The target was a PF07262 family protein from Pasteurellaceae.

Target sequence: MKQSILIKKTDKFVLIYSYLVGRILRVDAKQQVSYSNTNIGDLDLGKKIREKLSESHSITEELFMDIWKHRNELDEILQKKEEEIIKKCGYKNKNAFQRDISFLSVDIRNNILFITPLHQDGLDSFETVRDKDGQGVEFEYPVNLSDEELGKAVKDAFEYCTSIYRK

Starting minibinder sequence: MKSLIEQIKELLEKKKPFFVEVFGYNIYYDGKYVQIYNKETGELEQYKSDEEKILKKLVKALKEIAEENGISDLDDDPDKIKIEVLE

All structures and binding effects here were computed rather than measured, and would need confirming by experiment.

## Mutant 1: Y28R and E84D

Binder Tyr28, on the second strand, lay against target Ile24, Phe64 and Trp68, while Glu84, on the fifth, formed a salt bridge with target Arg23. Together, Y28R and E84D weakened predicted binding.

Asp84 kept the bridge, but Arg28 lost Phe64 and sat near the target's positive Arg26. Binder Gln35 also lost its hydrogen bond to the target Leu25 backbone. A charge probably suited this hydrophobic patch poorly, though neither substitution was tested alone. The starting sequence remained the working design.

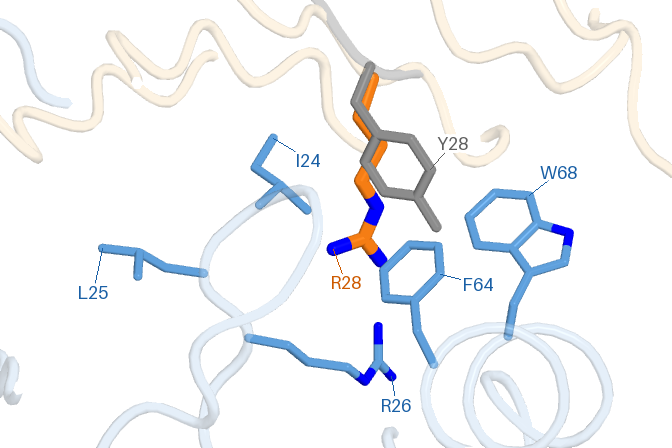
Y28R beside target Ile24, Arg26, Phe64 and Trp68, with the old side chain gray, the new one orange and target residues blue. Here and below, any dashes link polar atoms that lie close in one sampled model; the text follows the consensus of the predictions, so the two can differ.

## Mutant 2: Q35P

Binder Gln35, on the third strand, touched target Ile24 and hydrogen-bonded to the Leu25 backbone. The computed call on Q35P was much worse.

The complex could not be modelled reliably, so new contacts were unknown. Proline lacks both glutamine's side-chain amide and a backbone NH, and may have distorted the strand. It was dropped.

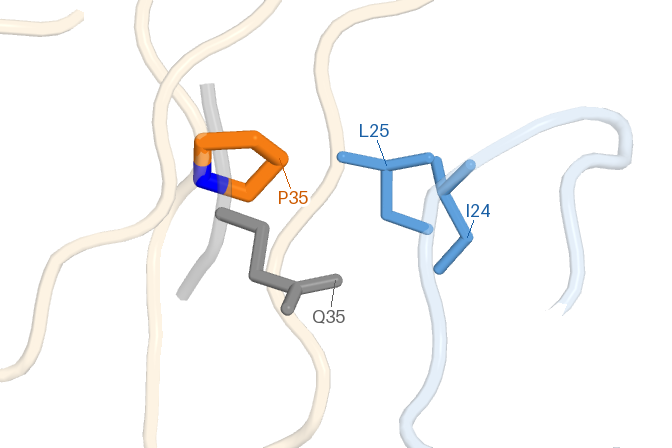
Q35P with target Ile24 and Leu25.

## Mutant 3: F19H

Binder Phe19, on the first strand, rested against target Arg23. F19H rendered the binder neither more nor less potent in predicted binding.

His19 held the same contact, and the backbone of binder Glu87 gained a hydrogen bond to target Arg71. A smaller, more polar ring apparently served equally well. The working design kept Phe19.

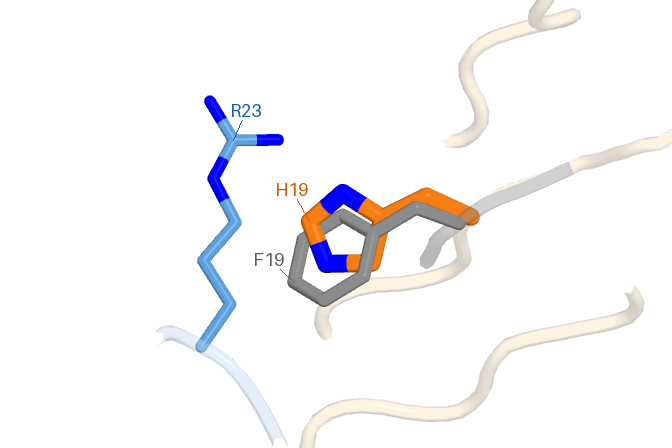
F19H with target Arg23.

## Mutant 4: L44Y

Binder Leu44, on the fourth strand, nestled among target Tyr19, Ile24, Leu25 and Phe126. L44Y had no clear effect on modelled binding.

Tyr44 exchanged Ile24 for target Ser105 and hydrogen-bonded to target Tyr19. However, binder Glu45 lost its links to target Thr128 and Arg130, and Gln46 its bond to target Asp124. Gains and losses may have cancelled, and Leu44 stayed.

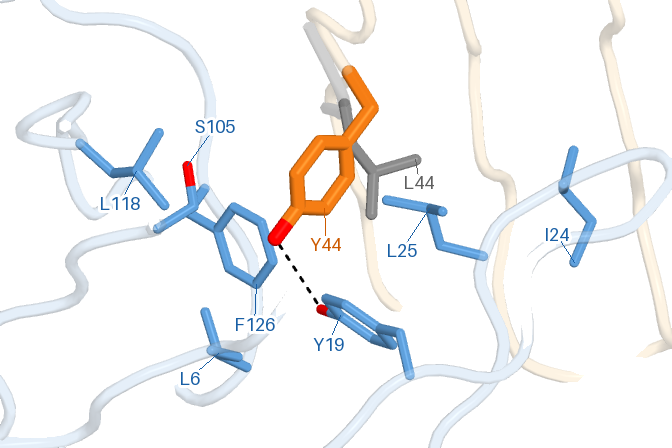
L44Y among target Tyr19, Ile24, Leu25, Ser105 and Phe126.

## Mutant 5: Q46E

Binder Gln46, also on the fourth strand, lay against target Phe126, paired with it backbone to backbone, and hydrogen-bonded to the Asp124 backbone. For Q46E, the predicted call was no difference.

Glu46 preserved the Phe126 contacts but not the Asp124 bond. Binder Tyr33 also left Asp124, and Glu45 lost its bond to target Thr128. The backbone pairing, available to either residue, probably mattered more. The substitution was not adopted.

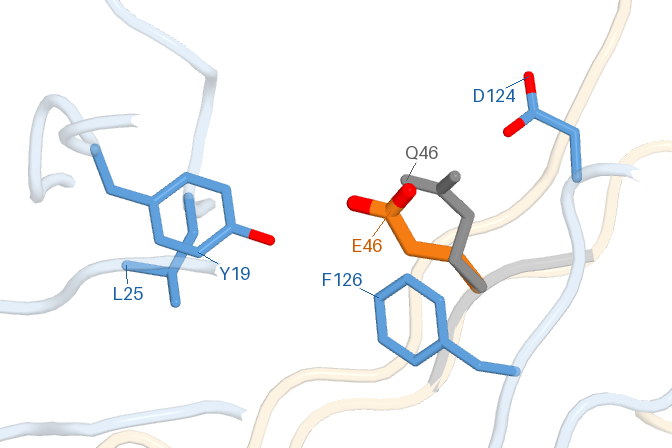
Q46E with target Asp124 and Phe126.

## Mutant 6: F19E and E45Y

Binder Phe19 touched target Arg23. Glu45 lay against the like-charged target Glu127, hydrogen-bonded to the Thr128 backbone and formed a salt bridge with Arg130. F19E with E45Y made the binder less potent at binding in the prediction.

Glu19 bridged to Arg23, but binder Glu84 lost its own bridge there, suggesting that the acids competed. Tyr45 touched Glu127 and Thr128, with a hydrogen bond replacing the Arg130 salt bridge. Binder Gln35 also lost its hydrogen bond. Either substitution could have been responsible, and neither was kept.

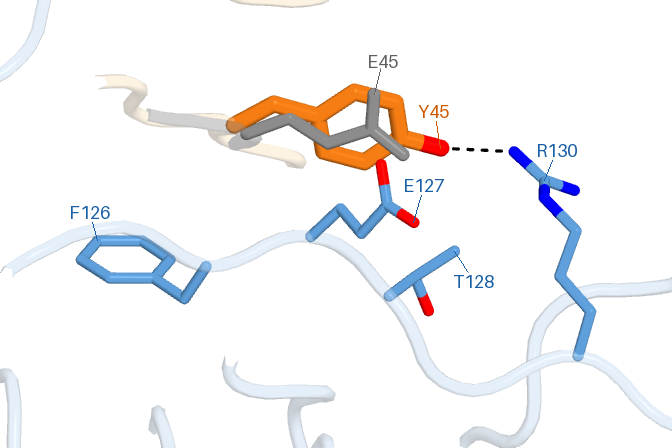
E45Y with target Glu127, Thr128 and Arg130.

## Mutant 7: N26Q and L44W

Binder Asn26, on the second strand, hydrogen-bonded to the target Arg23 backbone, and Leu44 sat among target Tyr19, Ile24, Leu25 and Phe126. N26Q with L44W greatly weakened computed binding.

The longer Gln26 only grazed Arg23, and Trp44 lost Tyr19 and Phe126. A new salt bridge from binder Lys53 to target Asp121 did not compensate. Tryptophan may have been too bulky where tyrosine had fitted, but its effect could not be separated from the lost hydrogen bond. Both were discarded.

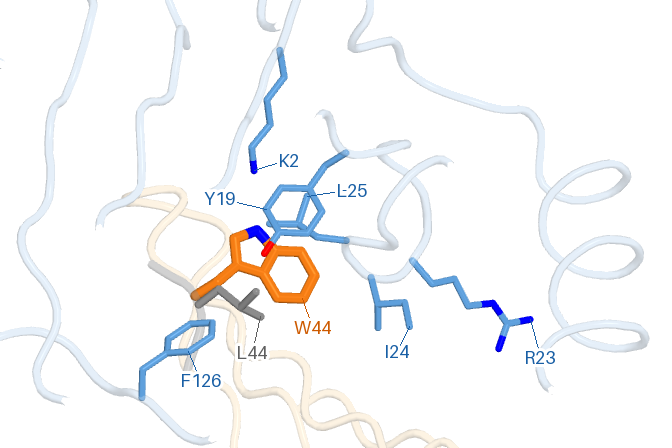
L44W with target Tyr19, Ile24, Leu25 and Phe126.

## Mutant 8: F19Y

The working design still had Phe19 against target Arg23. The modelled call on F19Y was no difference.

The tyrosine ring kept that contact, while binder Glu45 lost its bond to the target Thr128 backbone. As with histidine, a flat ring alongside the arginine seemed sufficient. Phe19 was retained.

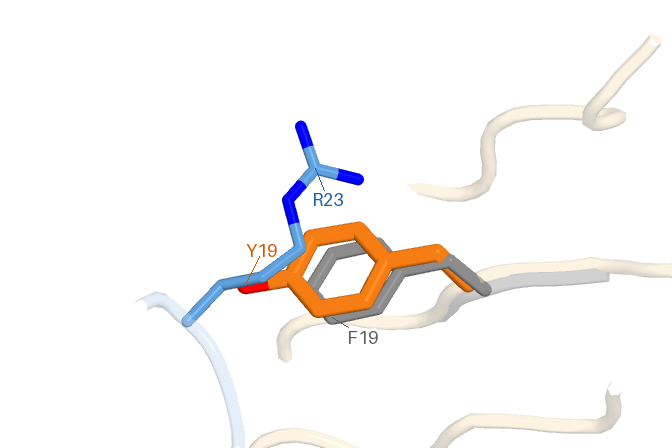
F19Y with target Arg23.

## Mutant 9: P17E and E84R

Binder Pro17, in a loop, leaned on target Trp68, and Glu84 paired with target Arg23. P17E and E84R left the binder a less potent partner by prediction.

Glu17 kept the Trp68 contact, hydrogen-bonded to it and formed a salt bridge with target Arg71. Arg84, however, faced Arg23 with the same charge, and binder Gln35 lost its hydrogen bond. The charge reversal was a plausible cause, although it was not isolated. The mutant was set aside.

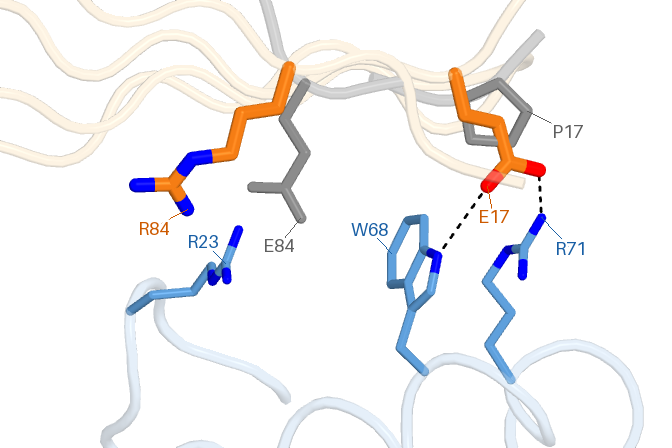
P17E and E84R with target Arg23, Trp68 and Arg71.

## Mutant 10: Q35T and L86S

Binder Gln35 contacted target Ile24 and the Leu25 backbone, while Leu86, near the C-terminus, lay on target Trp68. Q35T plus L86S reduced expected binding.

Thr35 scarcely reached Ile24 and made no bond to Leu25. Ser86 still touched Trp68, though serine offers little nonpolar surface. Binder Lys53 again bridged to target Asp121. Shortening either side chain could have accounted for the loss, and neither change was carried forward.

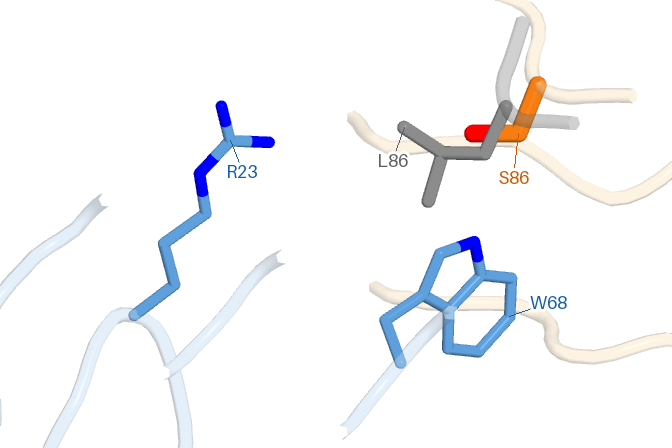
L86S with target Arg23 and Trp68.

## Mutant 11: N26P and Y37F

Binder Asn26 bonded to the target Arg23 backbone, and Tyr37, on the third strand, covered target Ile24 and Leu25. For N26P with Y37F, the computed call was worse.

Phe37 preserved the ring contacts, whereas Pro26 merely brushed Arg23 and Ile24. The missing hydrogen bond, or proline within a strand, seemed likelier causes than the missing hydroxyl, though the pair was only tested together. The working design was unchanged.

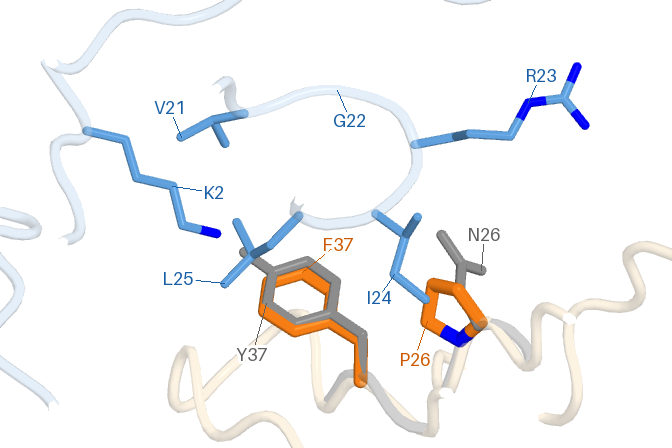
Y37F and N26P with target Arg23, Ile24 and Leu25.

## Mutant 12: P17K and K53I

Binder Pro17 touched target Trp68, while Lys53, on the second helix, had no consistent partner. With P17K and K53I, predicted potency of binding neither rose nor fell.

Lys17 stayed on Trp68 despite the nearby positive charge of target Arg71, and Ile53 found no lasting contact. Position 17 appeared tolerant, since proline, glutamate and lysine all reached Trp68. Neither substitution was retained.

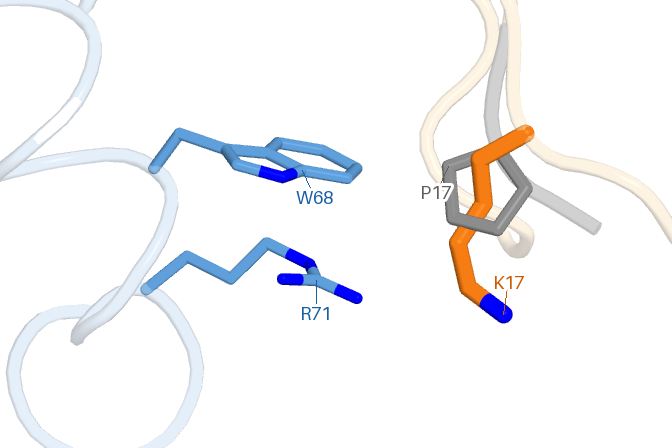
P17K with target Trp68 and Arg71.

## Mutant 13: E64R

Binder Glu64, on the second helix, made no consistent contact with the target. E64R improved predicted binding.

Arg64 lay against target Arg130 despite their like charges. Binder Lys53 gained a salt bridge to target Asp121, and Glu45 no longer sat close to the like-charged target Glu127. Arginines can stack, and a more positive helix may have suited the target's acidic residues, but the contacts did not settle the cause. This mutant became the working design.

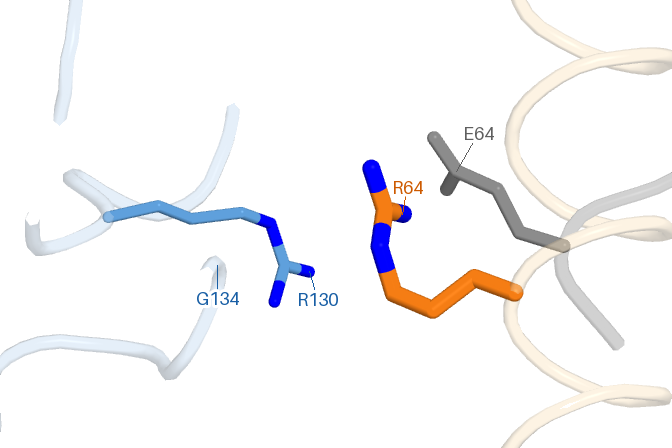
E64R with target Arg130 and Gly134.

## Mutant 14: Q46E and K53R

In the new working design, binder Gln46 contacted target Phe126 and the Asp124 backbone. Lys53 formed a salt bridge with target Asp121 and hydrogen-bonded to its backbone. The modelled call on Q46E with K53R was better.

Arg53 kept those Asp121 interactions, while Glu46 held Phe126 but lost Asp124, as did binder Tyr33. Binder Glu43 gained a salt bridge to target Arg130 and was no longer near the acidic Glu138, and Gln35 settled against target Leu25. Arginine's broad charged group may have held Asp121 better. Q46E had been neutral earlier, but in a different background, so the credit remained uncertain. Both joined the working design.

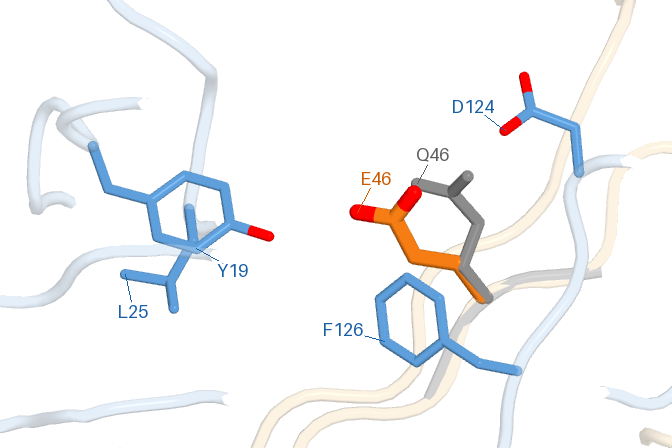
Q46E with target Asp124 and Phe126.

## Mutant 15: E43Q

Binder Glu43, on the fourth strand, now formed a salt bridge with target Arg130. E43Q left the binder about equally potent in predicted binding.

Gln43 only skimmed target Thr128, Gly136 and Glu138, and binder Tyr37 lost target Arg23 and Ile24. Binder Glu45 was no longer close to target Glu127, which may have offset these losses, or the bridge may have contributed little. Glu43 stayed.

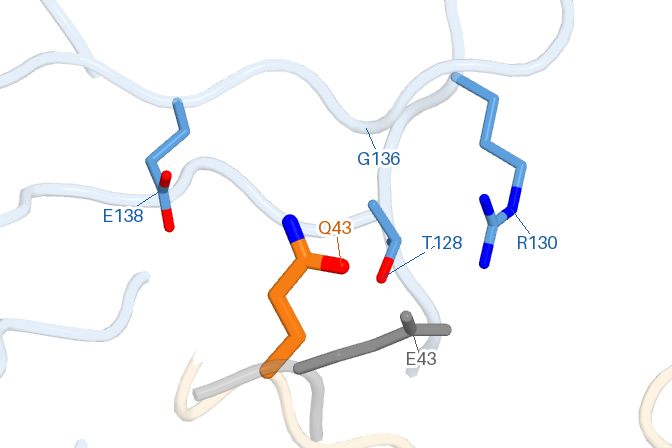
E43Q with target Thr128, Arg130, Gly136 and Glu138.

## The final design

The best design was mutant 14, carrying Q46E, K53R and E64R. It was predicted to bind better than the starting sequence, and its interface was modelled with confidence.

Final sequence: MKSLIEQIKELLEKKKPFFVEVFGYNIYYDGKYVQIYNKETGELEEYKSDEERILKKLVKALKRIAEENGISDLDDDPDKIKIEVLE

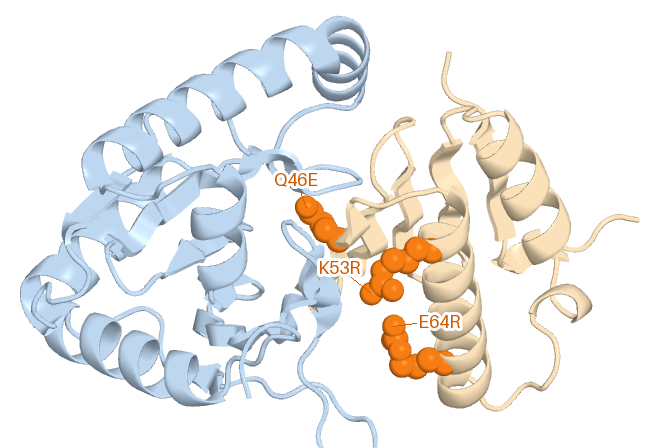
The final complex, with the target pale blue, the binder pale orange and the side chains that differ from the start as orange spheres.

## What the target wanted

The predictions favored a binder whose fourth strand paired with target Phe126 through position 46, with leucine or tyrosine at 44 against target Tyr19, Leu25 and Phe126. They favored keeping Asn26 and Gln35, whose amides could bond to the backbone of target Arg23 and Leu25. Nonpolar surfaces were covered by binder Tyr37, on target Ile24 and Leu25, and by Tyr28 and Leu86, on target Trp68.

Around this core, the predictions favored acids at binder positions 84 and 45, facing target Arg23 and Arg130. They also favored a positive second helix, with Arg53 and Lys57 near target Asp121 and Arg64 beside target Arg130. Only E64R improved predicted binding as a single substitution. Binder position 19 accepted phenylalanine, histidine or tyrosine, and positions 17 and 43 appeared forgiving.

The clearest thing to avoid was proline at binder position 35. On the weaker evidence of paired substitutions, the predictions also disfavored replacing Asn26, shortening Gln35 or Leu86, putting tryptophan at 44 or arginine at 28 or 84, and combining Glu19 with Tyr45.